Designing a minibinder for a bacterial ABM domain-containing protein

How does a small helical protein cover a surface that is partly oily, partly polar and partly charged? This site on a bacterial ABM domain-containing protein mixes leucines and alanines with arginines, hydroxyl groups and exposed backbone. Burying nonpolar surface is generally favorable, but a polar group that loses its water needs a new partner.

Target sequence: MSGVTLTGTLTCATTGEAALVRRLLPAHIAASRAEPGCLRFDVTPRACGRVWDVSEEFTCADAFDAHQRRTQASLWGSATAHITRAFTRSEGPAG

Starting binder: GKYMELLKSLLGATEDRYIRQLIKQMIDIFEEMQEELGDDEDDDAEIDSMIMQFLMAQQRAYNEMNRRRRRRRRSSSSSLLQQQ

Backbone model:
């Protein structure tokens, strides 16, 4: 099985952006973890409260693509699209 | 601000049930944030800017969905979409 791993950061420029992320993130995490093929979905705030470490893993590219489509159409995706992301995607065995 | 009023206007004008639910949820969230962040002009302007960004993102997502349906071919575009 060729899994997909995504790691990186979500960086808020303002207190307002951070407040938005804090409000929308729990539902996004729960929905993502419930998706078929989601092996790991961790989005963890750093102590500064404006940066989140992102670590995701999916069983295959199809599962990751489905996740991206749902995310793009979701409240989270629409409301936070402007917030700075720095992600690295890699493929390989899950885990 | 003016984008909050636009958002409320769009709620009444939008027939797609999913989009209406998104708009309603965002109105509730931004009003709640307004209470927490205070009522000064800088906070109002920031919230209004985030509403505008939400609306632009919704328009892009809608256009991409329609583009995909109209083509009827497998997508050949290399998506630059970054996963969150």
């Amino acid at each position: 099985m060729s899994g997909v791993t995504l790691t990186g950061t979500l960086t808020c420029a303002t207190t307002g952006e951070a407040a938005l992320v804090r409000r929308l993130l729990p539902a996004h995490i729960a929905a993502s973890r419930a998706e078929p093929g989601c092996l790991r979905f961790d989005v963890t705030p750093r102590a500064c409260g404006r940066v989140w470490d992102v670590s995701e893993e999916f069983t295959c590219a199809d599962a990751f693509d489905a996740h991206q489509r749902r995310t793009q159409a979701s409240l989270w995706g629409s409301a936070t699209a402007h917030i700075t992301r720095a992600f690295t995607r890699s493929e390989g065995p899950a885990g | 601000g003016k984008y909050m009023e636009l958002l409320k206007s769009l709620l009444g004008a939008t027939e797609d049930r999913y989009i209406r639910q998104l708009i309603k949820q965002m109105i509730d969230i931004f009003e709640e944030m307004q209470e927490e962040l205070g009522d000064d002009e800088d906070d109002d302007a920031e919230i209004d800017s985030m509403i505008m960004q939400f609306l632009m993102a919704q328009q892009r997502a809608y256009n991409e969905m329609n583009r995909r349906r109209r083509r009827r071919r497998r997508s050949s575009s290399s998506s630059l979409l970054q996963q969150q």

Every structure and outcome here is a computational prediction, and none has been measured in a lab. Substitutions are always in the binder, and target residues are identified as such. Each variant is built on the best design so far and compared with it, and only improvements are carried forward.

1. How is binding affected by Q53H and Q58M in helix 3? Positively, the prediction says, and both are kept. H53 rests against target H82 as the glutamine did. M58 gives up a hydrogen bond to target S78 and only grazes it. In the binder's tail, Q83 gains target G77 and A81, while L81 loses its backbone hydrogen bond to target Q68. These contacts do not clearly explain the gain.

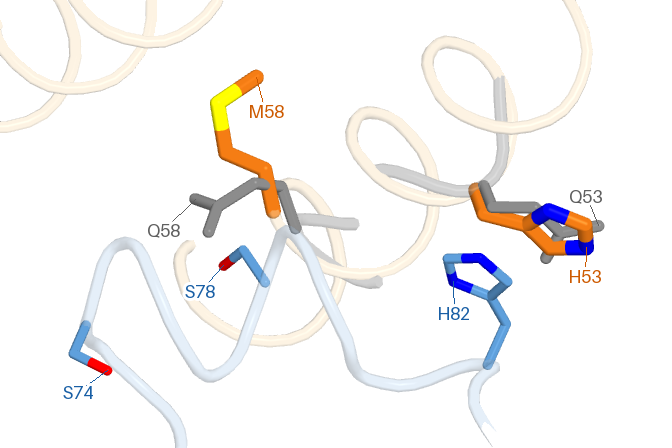
Q53H and Q58M with target S74, S78 and H82, showing old side chains in gray, new ones in orange and target residues in blue. In every panel, a dashed line is a polar contact in that particular model; the discussion ignores those that don't recur across predictions.

2. Should we expect L22K, M33L and M50L to leave binding intact, or change it? Expect a change for the better, so all three stay. In helix 2, K22 still lies against target L75 and adds hydrogen bonds to target S78 and the A73 backbone, as suits a hydrocarbon stem with a polar tip. L33 keeps target A19, L20 and R23. In helix 3, L50 keeps target G16 and trades L20 for E17. Binder E36 gains a salt bridge to target R22, and binder L37 reaches target G16. No single substitution can take the credit.

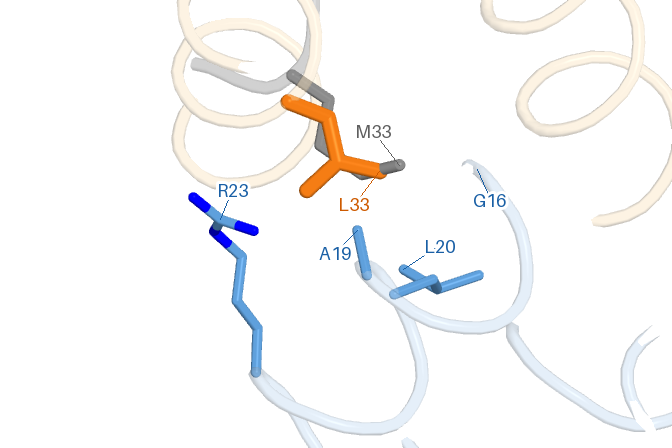
M33L with target G16, A19, L20 and R23.

3. Can we make E32D and A57G without losing binding? Yes, binding is predicted to improve, and both carry forward. In helix 2, D32 preserves the salt bridge to target R23. In helix 3, G57 retains little of alanine's contact with target S78, while binder R68 settles against target R69. Smaller side chains may let the helices seat better.

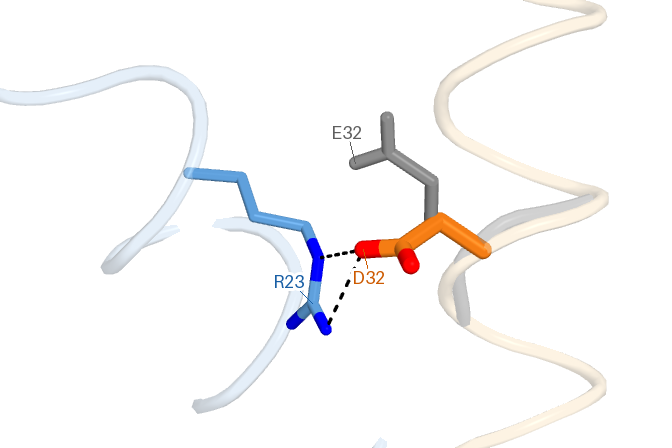
E32D with target R23.

4. What do the tail substitutions Q82E and Q84G do to binding? Very little, by prediction. Position 82 stays marginal. G84 keeps a backbone hydrogen bond to target H28 but loses target L6, W76 and F87, which suggests those contacts contribute little.

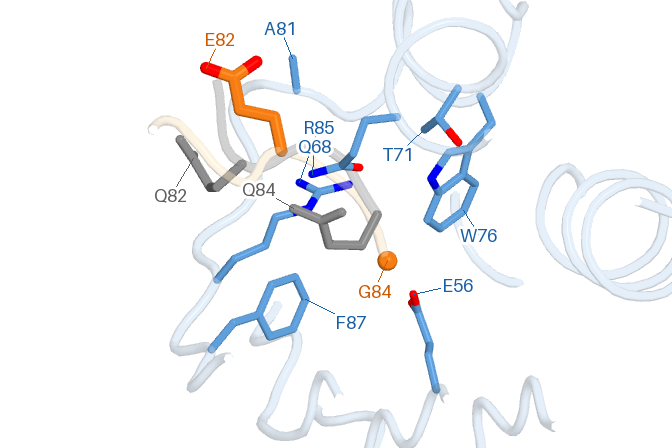
Q84G and Q82E with target residues including Q68, W76, R85 and F87.

5. Would E46D and Q84N preserve binding or alter it? They alter predicted binding for the worse. In helix 3, D46 still hydrogen-bonds to target T14 and the G16 backbone, but no longer nestles against that glycine, and neither does binder L37. N84 loses steady contact. Since the previous variant tolerates losses at 84, the shorter acid is the likelier cause.

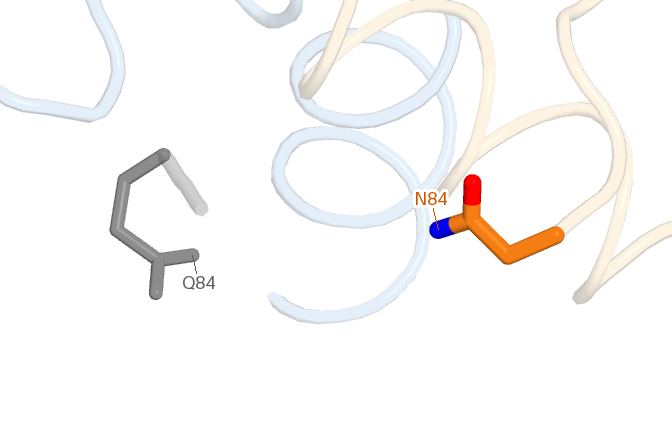
Q84N, with the old binder laid onto the new pose and no target residue near enough to draw.

6. Can we order F30I, E46S and R68L without worrying about binding? No, predicted binding drops. S46 hydrogen-bonds to target T14 but misses target G16. I30, in helix 2, loses a faint touch on target L20, and L68, in helix 3, loses target R69 and Q72. Any of these could contribute.

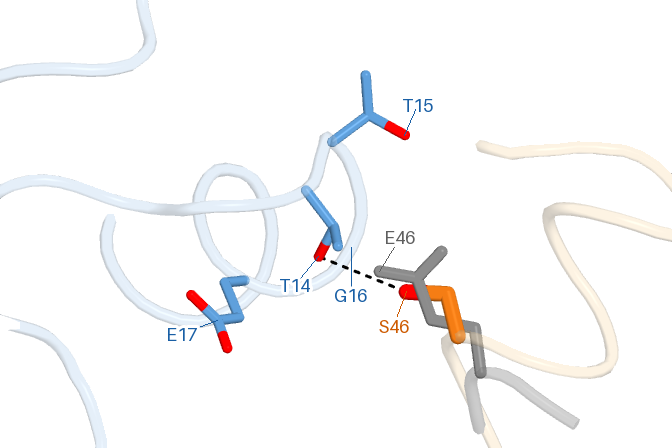
E46S with target T14, T15, G16 and E17.

7. How does binding respond to E46D, Q82E and Q83L? Negatively, in the model. The tail gives up only glancing contacts, whereas D46 and L37 again lose their close fit against target G16. Aspartate is one methylene shorter than glutamate, and that length appears to matter.

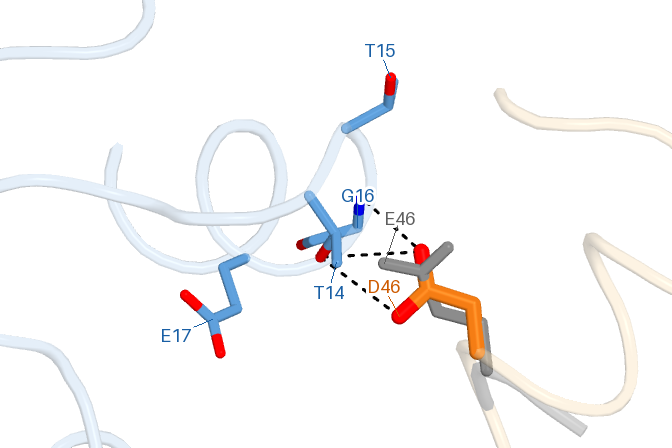
E46D with target T14, T15, G16 and E17.

8. Should E46D with R68A leave binding as it is? No, the computed change is for the worse. A68 loses contact with target R69 and the hydrogen bond to target Q72. Packing at target G16 also disappears again, this time with the tail sequence unchanged.

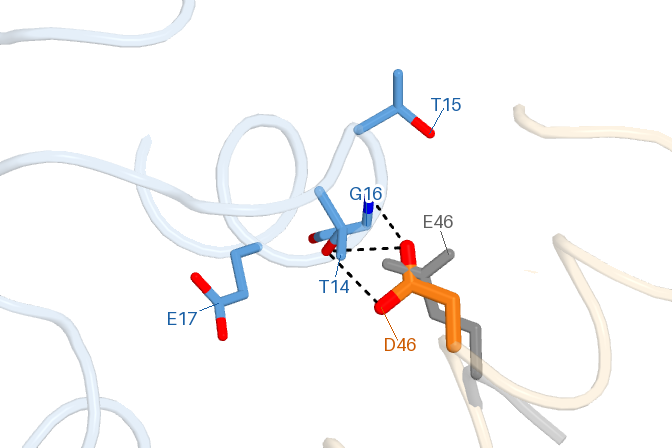
E46D beside the target stretch from T14 to E17.

9. Is it safe for binding to introduce R17P, R74P and S77E? Yes, binding is expected to hold steady. These positions, in helix 2, helix 3 and the tail, have no lasting target contact before or after. Proline can disrupt helices, but no cost shows here.

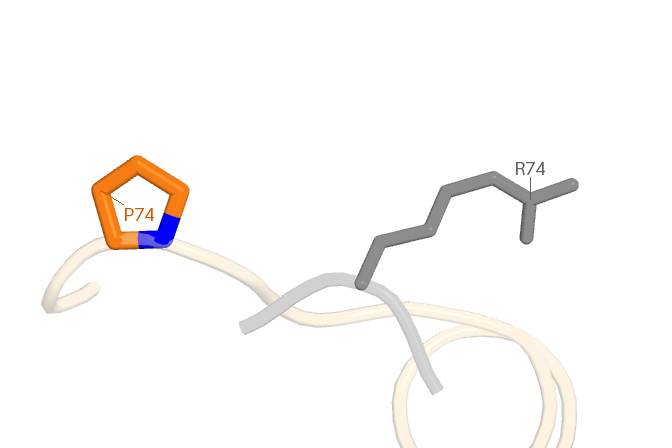
R74P, with the old binder overlaid on the new pose and no target residue in drawing range.

10. How do I29V and Q82E affect binding? Hardly at all, as modelled. In helix 2, I29 sits against target R23 and L24, which the smaller valine only skims, and E82 loses an already faint contact. Position 29 apparently can spare a carbon.

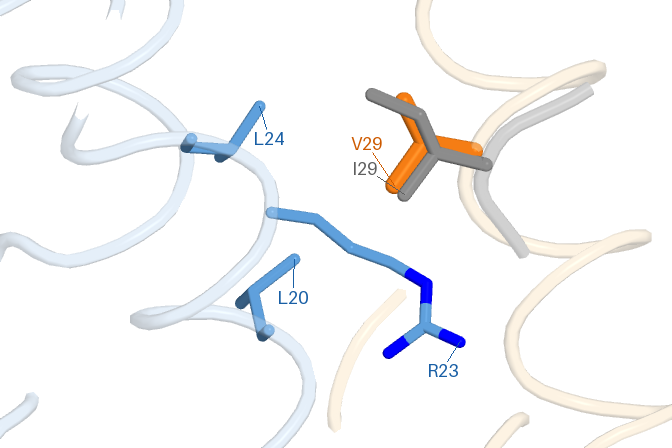
I29V with target L20, R23 and L24.

11. Should we expect binding to stay the same with E46Q and L50A? No, expect it to be far worse. Q46 still reaches target T14 and G16, but lacks the charge and moves a hydrogen bond from target T14 to T15. A50 loses leucine's hold on target G16 and E17, and binder L37 also leaves that glycine. Lost charge, lost bulk or both may be responsible.

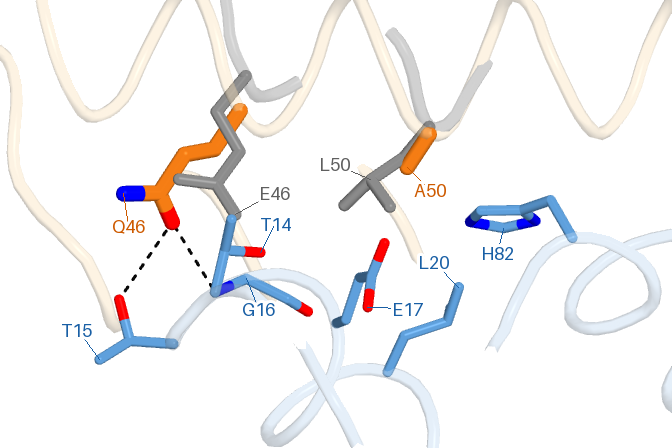
E46Q and L50A with target T14 to E17, L20 and H82.

12. Can Q83N and Q84N go in without sacrificing binding? Yes, predicted binding holds. Neither asparagine engages the target steadily, so even Q84's backbone hydrogen bonds to target H28 and W76 seem dispensable. This strengthens the case against E46D in variant 5.

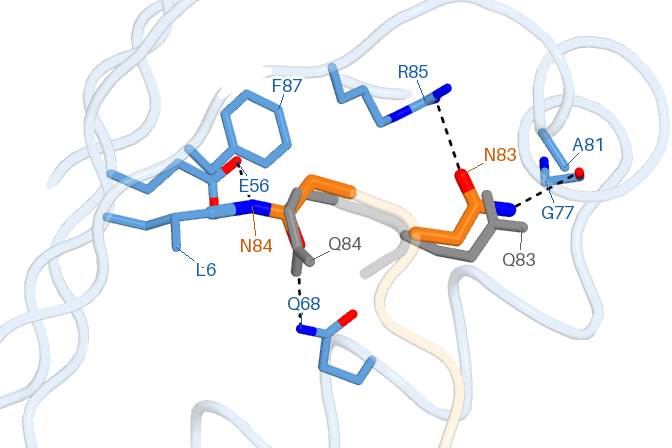
Q83N and Q84N with target residues including L6, G77, A81 and F87.

13. What happens to binding with E46D, Q82E and Q84G? It is predicted to weaken. E82 gains target F64 and a salt bridge to target R89, while the G84 backbone bonds to target H28 and H67. These tail contacts apparently cannot offset the recurring loss of packing at target G16.

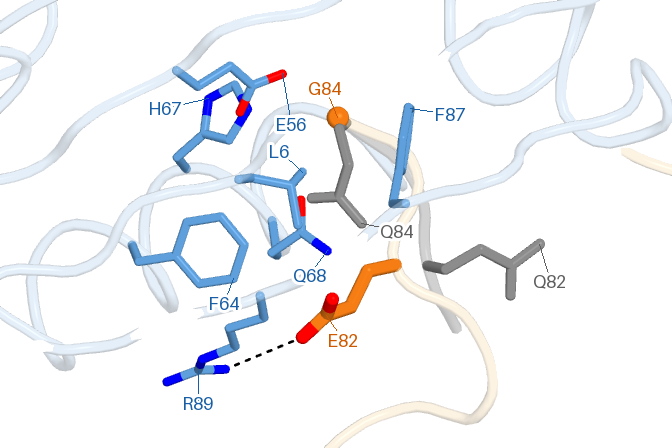
Q82E and Q84G with target residues including F64, H67, F87 and R89.

14. Do E36D and L50V leave binding intact, or change it? They change it greatly for the worse, by prediction. In helix 2, D36 keeps the salt bridge to target R23 but loses target R22. V50 shifts from target G16 toward L20, and binder E46 loses its hydrogen bond to target T14. Either shortening could loosen this end of the interface.

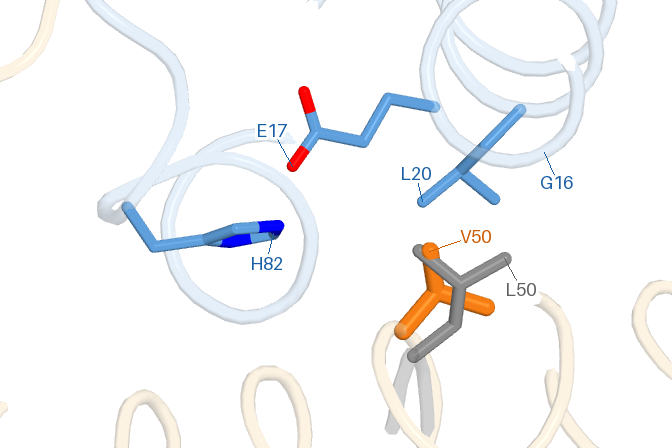
L50V with target G16, E17, L20 and H82.

15. Can we adopt G57L and R68D with no risk to binding? No, computed binding falls sharply. L57 adds contact with target S78 and A81, but its bulk may crowd the interface. D68 loses target R69 and Q72 and reverses the charge. The two effects cannot be separated.

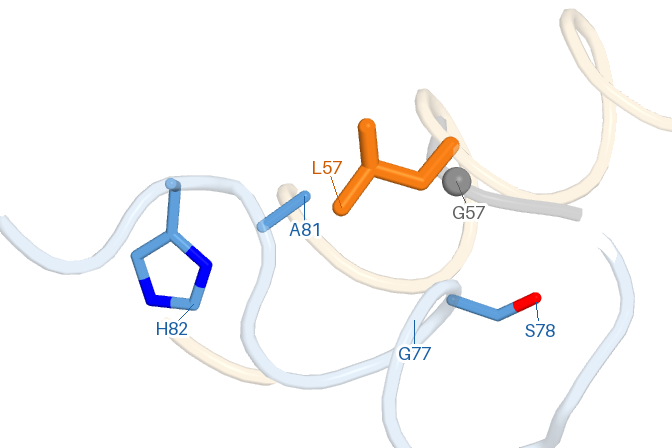
G57L with target G77, S78, A81 and H82.

16. How is binding affected by K22E and F30Y? It isn't, really, in the prediction. E22 loses the hydrogen bond to the target A73 backbone yet stays against target L75, and Y30 only brushes target L20 and A79. The stem at 22 may matter more than its charge.

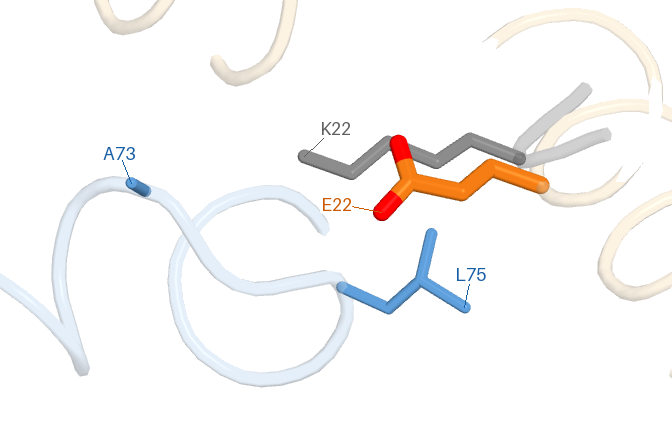
K22E with target A73 and L75.

17. Would K22Q and L37I shift binding or leave it intact? They leave predicted binding intact. Q22 likewise keeps target L75 without bonding to target A73. I37, in helix 2, loses target G16, so that loss alone probably does not explain the earlier setbacks.

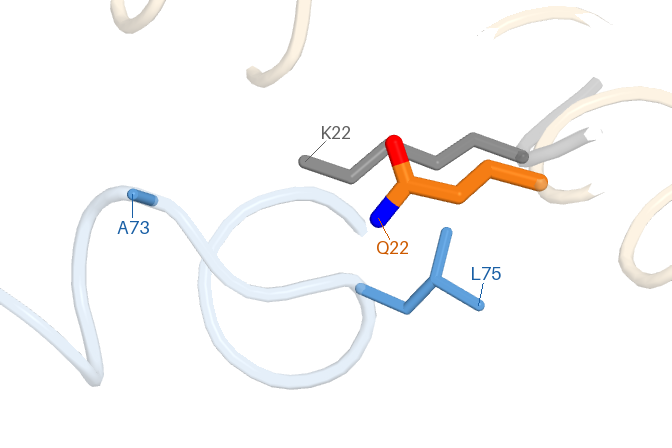
K22Q with target A73 and L75.

18. Can we order E46D, Q83L and Q84G and count on keeping binding? No, it is expected to drop. L83 spreads across target T71, Q72, G77, A81 and R85, while G84 keeps only target H28. D46 retains just its hydrogen bond to the target G16 backbone. Again, new tail contacts seem unable to compensate.

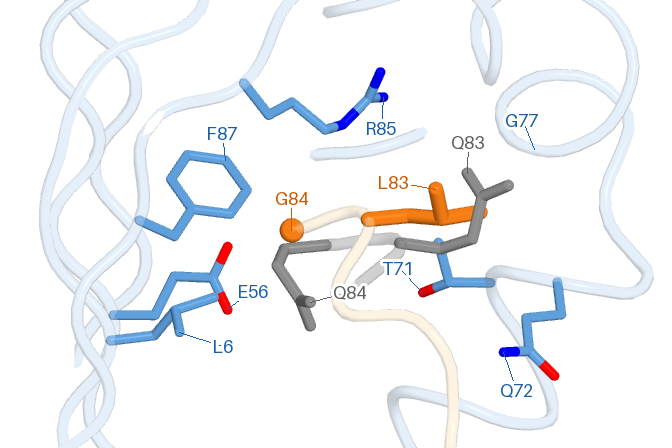
Q83L and Q84G with target residues including T71, Q72, G77 and R85.

19. What effect do R68Y, Q83I and Q84N have on binding? Almost none is predicted. Y68 loses target R69 and Q72. I83 covers the same patch as L83 did, and N84 adds hydrogen bonds to target E56, H67 and Q68. Either gains and losses cancel, or neither region matters much.

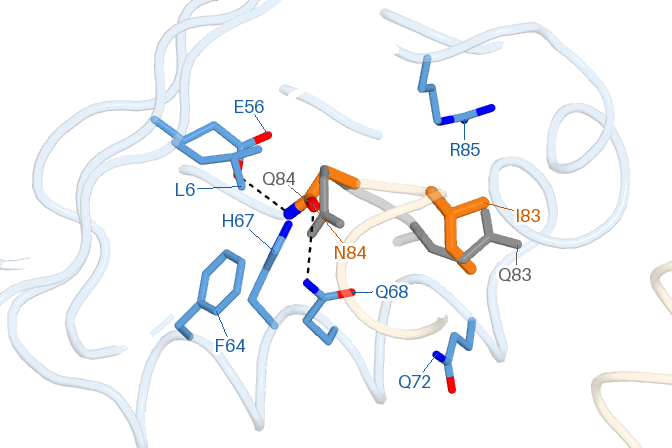
Q83I and Q84N with target residues including E56, H67, Q68, Q72 and R85.

The best design overall is variant 3, which carries L22K, E32D, M33L, M50L, Q53H, A57G and Q58M. Its interface is confidently modelled, and its predicted binding is far better than the starting binder's.

Final sequence: GKYMELLKSLLGATEDRYIRQKIKQMIDIFEDLQEELGDDEDDDAEIDSLIMHFLMGMQRAYNEMNRRRRRRRRSSSSSLLQQQ

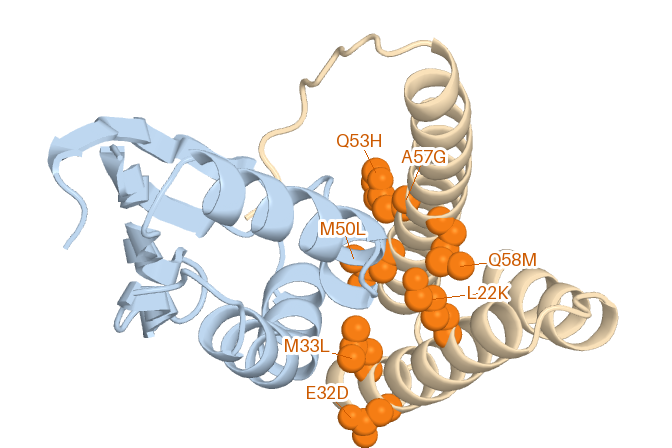
The final complex, with the target in pale blue, the binder in pale orange and side chains that differ from the start as orange spheres.

What does this target want? The predictions favor glutamate at binder position 46, reaching target T14 and G16, with leucine at 50 beside it. Every variant replacing E46 or shrinking L50 fares worse, although none makes that change alone. They also favor designs with a nonpolar face, here binder M26, I29, L33 and F54, over target L20, L24, L75 and A79. Acids at binder 32 and 36 meet target R23, with the longer E36 also reaching target R22. Binder H53 and M58, which arrive together, lie against target H82 and S78.

Binder position 22 accepts positive, negative or neutral side chains that reach target L75, and the tail tolerates many changes without clear reward. The predictions argue against shortening 46 or 50 and, less certainly, against shortening 36, adding bulk at 57 or placing an acid at 68.